Engineer: An arginine on one of the target's helices offers a long flank to pack against and a charged tip for hydrogen bonds. How does a nanobody fare around it?

The target, bacterial very short patch repair endonuclease: MDTLTPQERSERMSRVKGRNTKPELVVRRLVTALGHRYRLHYGKVPGKPDLAFPGRRKAIFVHGCFWHRHPDPTCPLARLPKSRLDFWLPKLEANRERDLAKRAQLEALGWSVIEIWECELTRAPEQLTERIMDFLGPSQSAMKHLPPDRDEAPAAGP

The starting nanobody: QVQLQESGGGLVQAGGSLRLSCAASGNTSNIAVMGWYRQAPGKERELVAGIIINLKTKYADSVKGRFTISRDNAKNTVYLQMNSLKPEDTAVYYCAVRKVGDDGGPGYRDYWGQGTQVTVSS

The predicted pose of the binder on its target:
């Protein structure tokens, strides 16, 4: 059977980086901009969430759409390769099954979980921001507001 | 270090309009939030409008439908168009920005302008 070229396979495998992905960095910058503190890649709970808020028992996962099999049938990033399905499909299905199991384990421990998909950053960034704001609620740092509160002094002149 | 300069305040009759500007200068990389606050005499400073990550705008309920925040990325300038002004909008208006790290860590730093007076007479 014809398969991905060596270059295409290498390119696909480089996209399966497990953390510090470009989508993850965008979400981290947004959460920081909203004034929330968090732990990165938190290994003390199931699933090692990309962002964890242990004091509030909240977790954020940022998924690459291909590697984690985004279930939205319209997602262009999650389309299966045209060849070598015997190689790809078991890997991708195992990832999705593991994600579901780890989310269920987290929820059983009393955690709230949100999954953010790579494609959301470009297809629906305003809605993504609103989902994150609703999920996290008011910021604990400084005050319950956005942008900066009055307790953060204005920039001092010389 | 980021320096913020507000302009466009002044005296206006109720029902009138003003447009505030805030120009950011200095090290303007990684500004993730830009916004306007106001403080009336004897009151706490409150958020008026903000732009988050260049994508999401947020307004105080008291100004929705009357005020519009916008920005010009090329000039690092944020604007507040204020229409249908009321005496209750009288306040010092402050520009504020939040910078985040380019490394994706949780740290941020906030910078404030010196403020511009808006007075709405009845």
């Amino acid at each position: 059977m014809d398969t991905l070229t060596p270059q295409e396979r290498s390119e696909r495998m480089s996209r399966v980086k497990g953390r510090n992905t470009k989508p993850e960095l965008v979400v981290r910058r947004l959460v920081t901009a909203l004034g929330h503190r968090y732990r990165l890649h938190y290994g003390k709970v199931p699933g090692k969430p990309d962002l964890a808020f242990p004091g509030r028992r909240k977790a954020i996962f940022v998924h690459g759409c291909f590697w984690h099999r985004h279930p939205d049938p319209t997602c262009p990033l999650a389309r299966l390769p045209k060849s070598r399905l015997d190689f790809w499909l078991p890997k991708l299905e195992a990832n999705r099954e593991r994600d579901l199991a780890k989310r269920a384990q987290l929820e059983a421990l009393g955690w709230s979980v949100i999954e953010i998909w790579e494609c959301e950053l470009t297809r629906a960034p305003e809605q993504l921001t609103e989902r994150i704001m609703d999920f996290l609620g008011p910021s604990q740092s400084a005050m319950k507001h956005l942008p900066p509160d009055r307790d953060e002094a204005p920039a001092a002149g010389p | 270090q980021v320096q913020l300069q507000e302009s466009g305040g002044g005296l206006v009759q109720a029902g009138g309009s003003l447009r505030l500007s805030c120009a950011a200068s200095g090290n303007t990389s990684n500004i993730a939030v830009m916004g306007w606050y106001r403080q009336a005499p004897g009151k706490e400073r409150e958020l008026v409008a903000g732009i988050i990550i260049n994508l999401k705008t947020k307004y105080a309920d008291s100004v929705k439908g009357r005020f519009t925040i916008s920005r010009d990325n090329a000039k690092n300038t944020v604007y507040l168009q204020m229409n249908s002004l009321k005496p209750e909008d009288t306040a010092v208006y402050y520009c504020a920005v939040r910078k985040v790290g380019d490394d994706g860590g949780p740290g941020y730093r906030d910078y404030w302008g010196q403020g511009t007076q808006v007075t709405v007479s009845s």

Analyst: That is the target's Arg29, with numbering sequential along each chain rather than by an antibody scheme. The binder's CDR1 and CDR3 meet it, while CDR2 lies against the target's Leu30, Ala33, Leu34 and a second helix. All structures and outcomes here are predictions, and no binding has been measured.

Engineer: What does Asn30Leu do in the binder's CDR1?

Analyst: It is computed to be unfavorable. Asn30 hydrogen-bonds to the target's Arg29, which a leucine side chain cannot do. That may be the cost, though the variant's pose is uncertain.

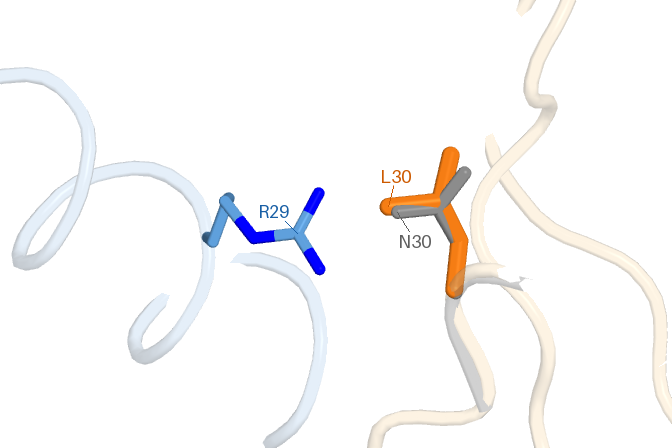
Asn30Leu overlaid on the earlier pose near Arg29, with the old side chain gray, the new one orange and target residues blue. Throughout, dashed lines are the polar contacts of just the one model drawn; the discussion ignores those that don't recur across predictions.

Engineer: And Val33Tyr, in the same loop?

Analyst: The modelled interaction gets weaker. Val33 packs against the target's Ala33, and a large ring plausibly crowds that spot, but no reliable pose emerges.

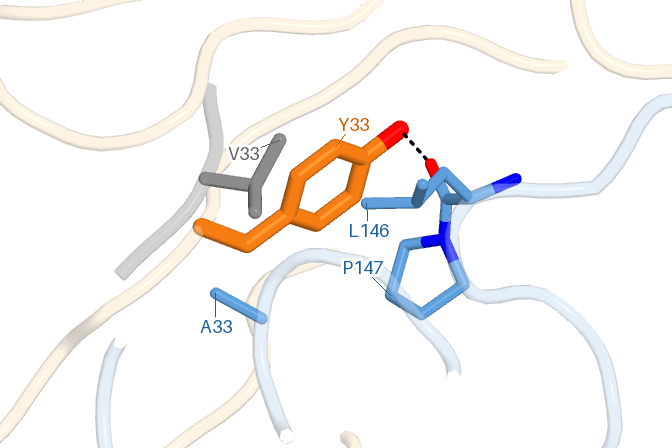
Val33Tyr with the target's Ala33, Leu146 and Pro147.

Engineer: How about Lys58Ile, in CDR2?

Analyst: This variant is expected to be a stronger binder and becomes the incumbent. Lys58 has no steady partner, whereas isoleucine grazes the target's Met133, and the binder's Lys56 gains packing on Glu130. An uncharged side chain may sit better beside methionine.

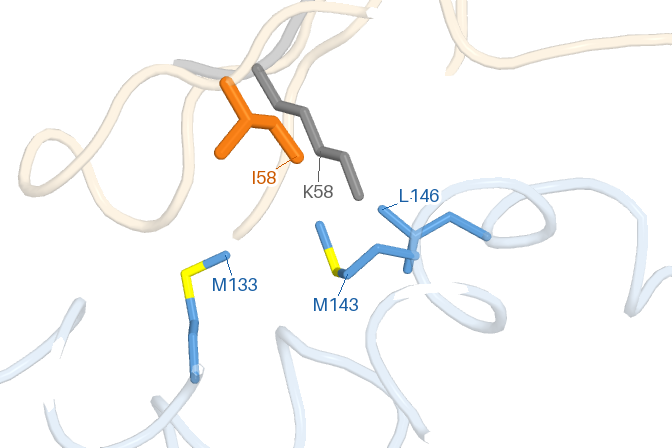
Lys58Ile with the target's Met133, Met143 and Leu146.

Engineer: What happens with Gly104Val, in CDR3?

Analyst: It is computed to be strongly unfavorable. The glycine backbone hydrogen-bonds to the target's Arg28, while the valine variant cannot be placed with confidence. A branched side chain probably obstructs the close approach or the bend that glycine allows.

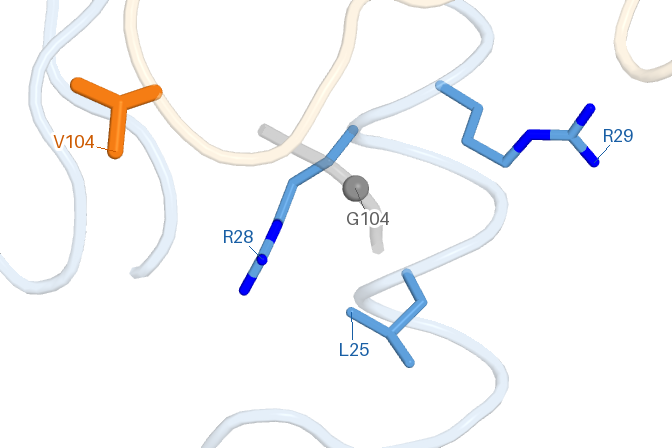
Gly104Val overlaid on the earlier pose near the target's Leu25, Arg28 and Arg29.

Engineer: And Gly107Ser, further along?

Analyst: The modelled interaction is essentially unchanged, so the incumbent stays. Both residues only brush the target's Thr32, and the hydroxyl finds no evident partner.

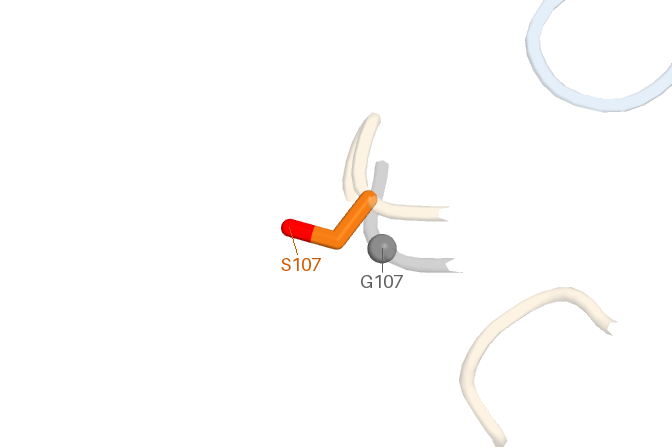
Gly107Ser, with no target residue close enough to draw.

Engineer: What about its neighbor, with Tyr108Thr?

Analyst: A weaker binder is expected. The tyrosine rests on the target's Thr32, and threonine is probably too short to replace it, although the new pose is doubtful.

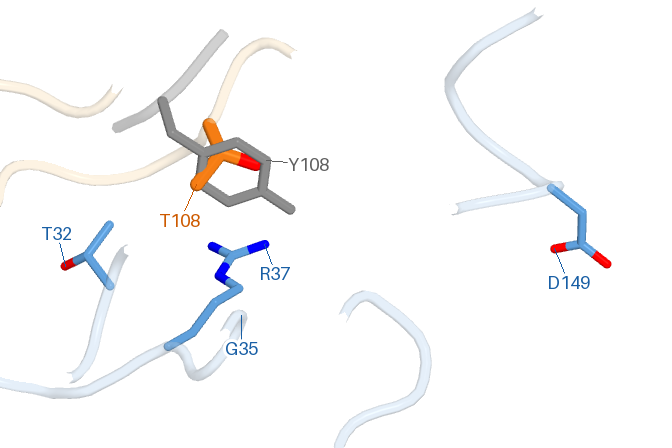
Tyr108Thr with the target's Thr32, Gly35, Arg37 and Asp149.

Engineer: How does Asp110Met do, late in CDR3?

Analyst: The modelled interaction gets much weaker, and the pose becomes unreliable. Asp110 only skims the target's Leu146, so that contact hardly explains so large an effect.

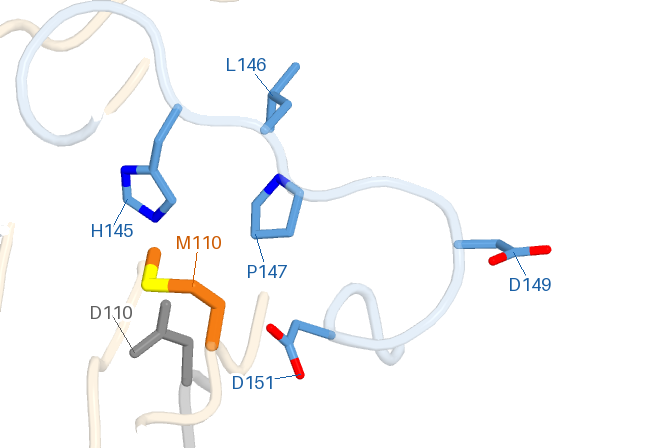
Asp110Met with the target's His145, Leu146, Pro147, Asp149 and Asp151.

Engineer: Back in CDR2, what does Ile58Arg give?

Analyst: It is computed to be unfavorable. Arginine grazes the target's Met133 as isoleucine does, and the binder's Arg98 even gains packing and a hydrogen bond with Ala142. Since both lysine and arginine trail isoleucine, a long, positively charged side chain seems poorly suited here.

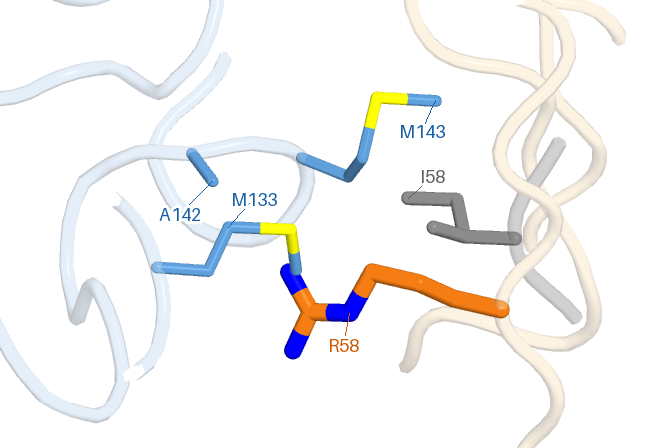
Ile58Arg with the target's Met133, Ala142 and Met143.

Engineer: And Val33Thr, in CDR1?

Analyst: The modelled interaction weakens. Threonine has valine's shape, with a hydroxyl replacing one methyl, and packing on the target's Ala33 fades to a light touch. Taken with the tyrosine result, this suggests the position needs something both compact and nonpolar.

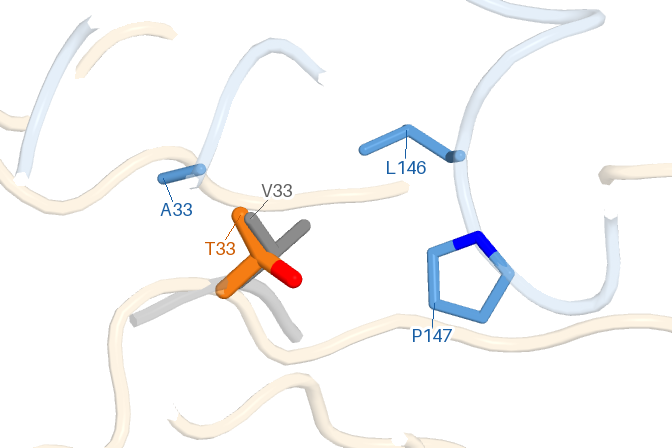
Val33Thr with the target's Ala33, Leu146 and Pro147.

Engineer: What does Gly107Ala do in CDR3?

Analyst: It is computed to be about neutral and is not kept. Like glycine and serine, alanine just brushes the target's Thr32, so small residues appear interchangeable here.

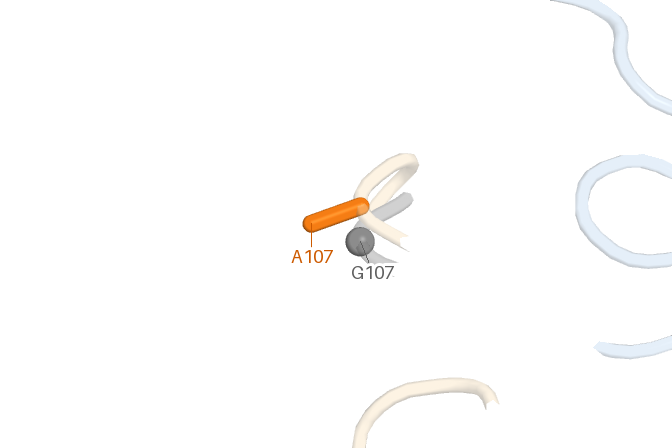
Gly107Ala, with no target residue near enough to show.

Engineer: And Val100Trp, earlier in that loop?

Analyst: This is expected to be a far weaker binder. Val100 nestles among the target's Arg29, Thr32 and Ala33. Tryptophan is probably too big for that patch of helix, though there is no trustworthy pose to confirm it.

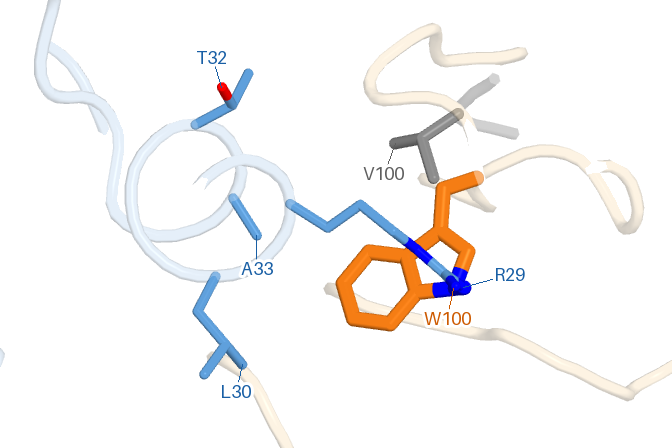
Val100Trp with the target's Arg29, Leu30, Thr32 and Ala33.

Engineer: What about Pro106Gly, also in CDR3?

Analyst: The modelled interaction gets stronger, and this variant, which retains Ile58, becomes the incumbent. Proline packs on the target's Tyr38, while glycine has no steady contact and the pose shifts. The binder's Asp103 gains a salt bridge to Arg28, and the Gly104 backbone trades its hydrogen bond to Arg28 for one to Thr32. In CDR2, Leu55 picks up the target's Leu30 as Ile53 leaves Leu30 and Ala33. A more flexible loop may be what permits this rearrangement.

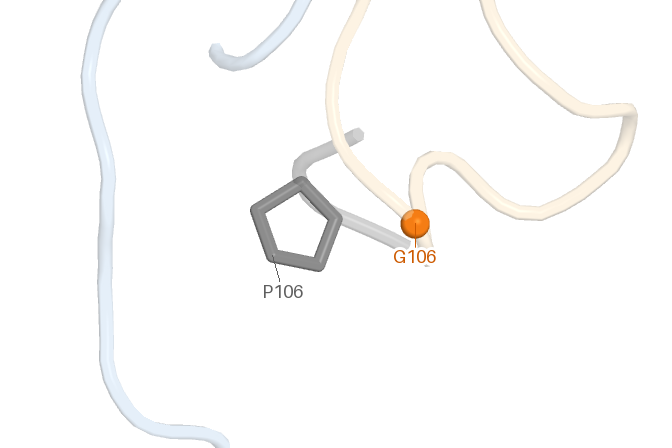
Pro106Gly with the old binder overlaid on the new pose and no target residue close enough to draw.

Engineer: How does Asp110Asn compare with that incumbent?

Analyst: Predicted binding is about level, so Asp110 stays. Aspartate now grazes the target's Met143, whereas asparagine packs on Leu146 in a shifted pose. The binder's Asn30 and Ile53 gain contacts with Arg29, and Ile53 with Leu30, but Leu55 loses Leu30 and Lys56 loses Met133. These changes may cancel.

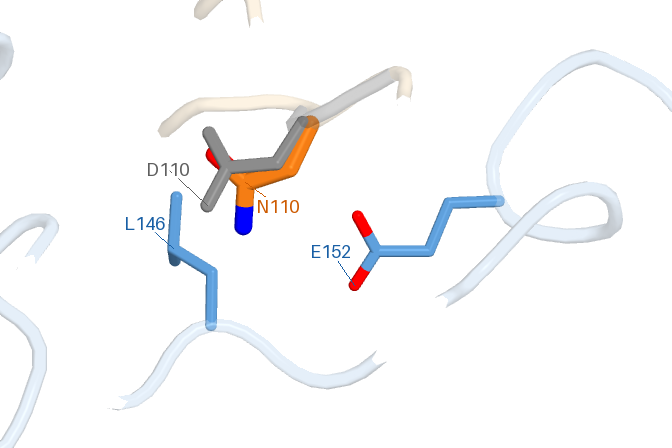
Asp110Asn near the target's Leu146 and Glu152, with the old binder overlaid on the new pose.

Engineer: And Asp110Ala?

Analyst: That mutation is computed to be unfavorable. The pose moves, leaving alanine lightly touching the target's Pro147 and Glu152. The binder's Ile53 gains packing, but Tyr37 loses the target's Lys144, Leu55 loses Leu30 and Lys56 loses Glu126. With methionine and alanine both worse and asparagine tolerated, a short polar side chain seems to matter more than the charge.

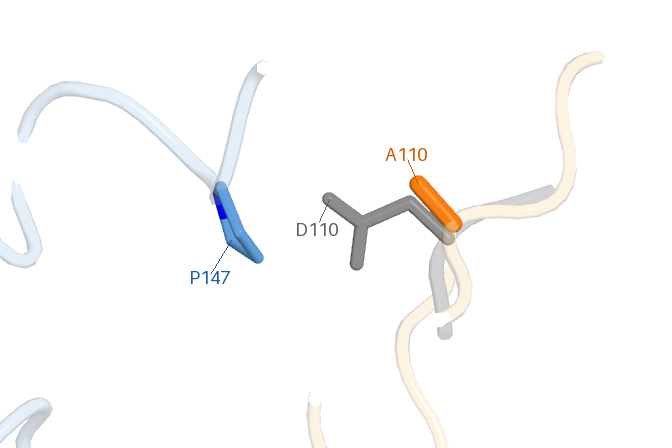
Asp110Ala near the target's Pro147, with the old binder overlaid on the new pose.

Engineer: What does Ile53Met do in CDR2?

Analyst: A stronger binder is expected, and it takes over as the incumbent. Ile53 has no steady contact in the current pose, while methionine packs on the target's Arg29 and Leu30. The binder's Asn30 also gains a backbone hydrogen bond to Arg29. The longer, flexible chain probably reaches nonpolar surface that isoleucine misses.

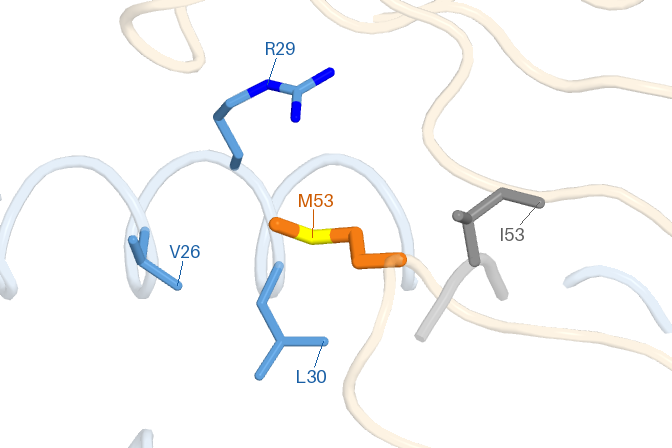
Ile53Met with the target's Val26, Arg29 and Leu30.

Engineer: And Ala32Pro, in CDR1?

Analyst: The modelled interaction gets markedly weaker. Alanine lightly touches the target's Arg29 and Ala33. Proline packs on Ala33, and the binder's Lys56 gains a salt bridge to Glu126. However, Asn30 and Val100 both lose backbone hydrogen bonds to Arg29, and Val100 loses its packing on Ala33. The rigid ring may distort how the two loops meet the helix.

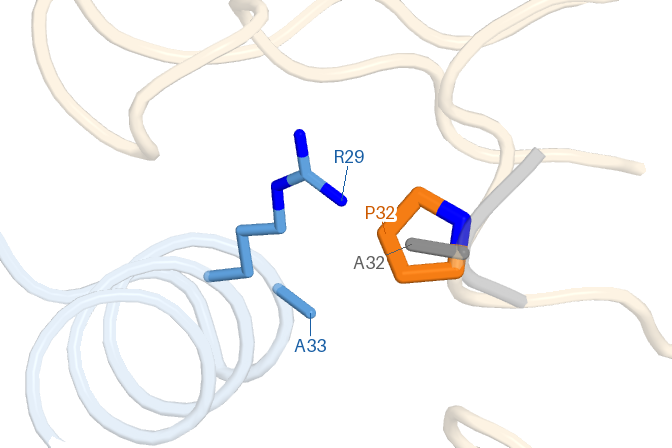
Ala32Pro with the target's Arg29 and Ala33.

Engineer: What about Gly105Tyr, in CDR3?

Analyst: It is computed to make little difference, and the incumbent stands. Glycine skims the target's Tyr38, while tyrosine packs on Tyr38 and Leu40. The contacts do not explain why that extra packing brings no gain.

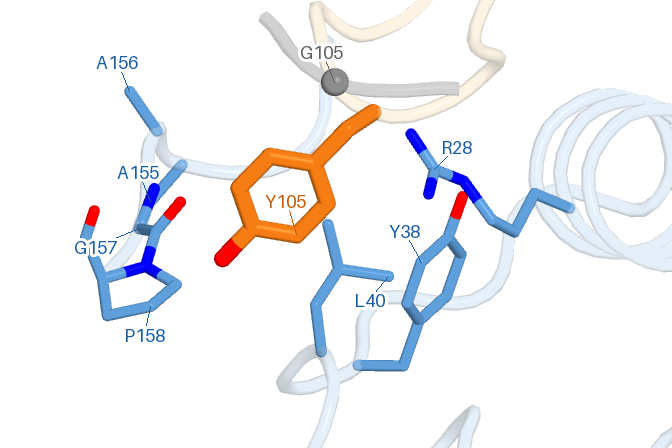
Gly105Tyr with target residues including Arg28, Tyr38 and Leu40.

Engineer: Which design comes out best overall?

Analyst: The one carrying Ile53Met + Lys58Ile + Pro106Gly. It is expected to be a much stronger binder than the starting nanobody, and its interface is predicted with confidence.

Its sequence: QVQLQESGGGLVQAGGSLRLSCAASGNTSNIAVMGWYRQAPGKERELVAGIIMNLKTIYADSVKGRFTISRDNAKNTVYLQMNSLKPEDTAVYYCAVRKVGDDGGGGYRDYWGQGTQVTVSS

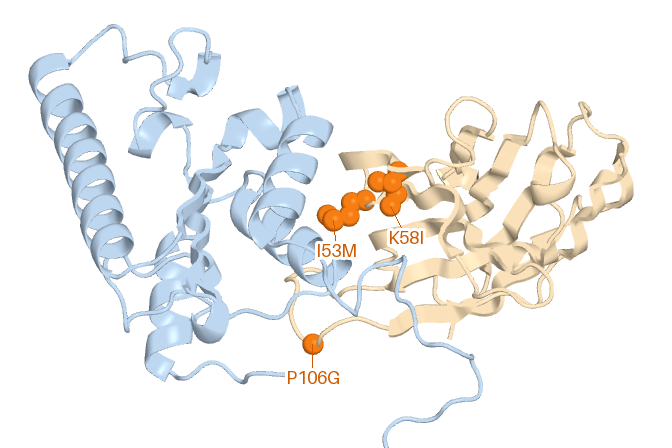
The final complex, with the target pale blue, the binder pale orange and the side chains that differ from the start as orange spheres.

Engineer: So what does this target want from a binder?

Analyst: The predictions favor a close fit to the target's helix from Arg28 to Ala33. The binder's Asn30, Val100 and Gly101 use their backbones to hydrogen-bond to Arg29, Asp103 forms a salt bridge with Arg28, and Gly104 bonds to Thr32 and Tyr38. Compact nonpolar side chains suit binder positions 33 and 100, and glycine suits 104 and 106.

In CDR2, the predictions favor hydrophobic residues: Met53 and Leu55 on the target's Leu30, and isoleucine at 58. Beside them, Lys56 pairs with the target's Glu130. At the other edge, the binder's Arg98 and Tyr108 hydrogen-bond to Ser141, framework Tyr37 and Trp112 pack on Leu146, and position 110 does best short and polar.

They disfavor large rings at binder positions 33 and 100, threonine at 33 or 108, leucine at 30, proline at 32, valine at 104, positive charge at 58 and nonpolar residues at 110. Added packing alone is no guarantee of better predicted binding, especially when it comes at the cost of the backbone hydrogen bonds to Arg29.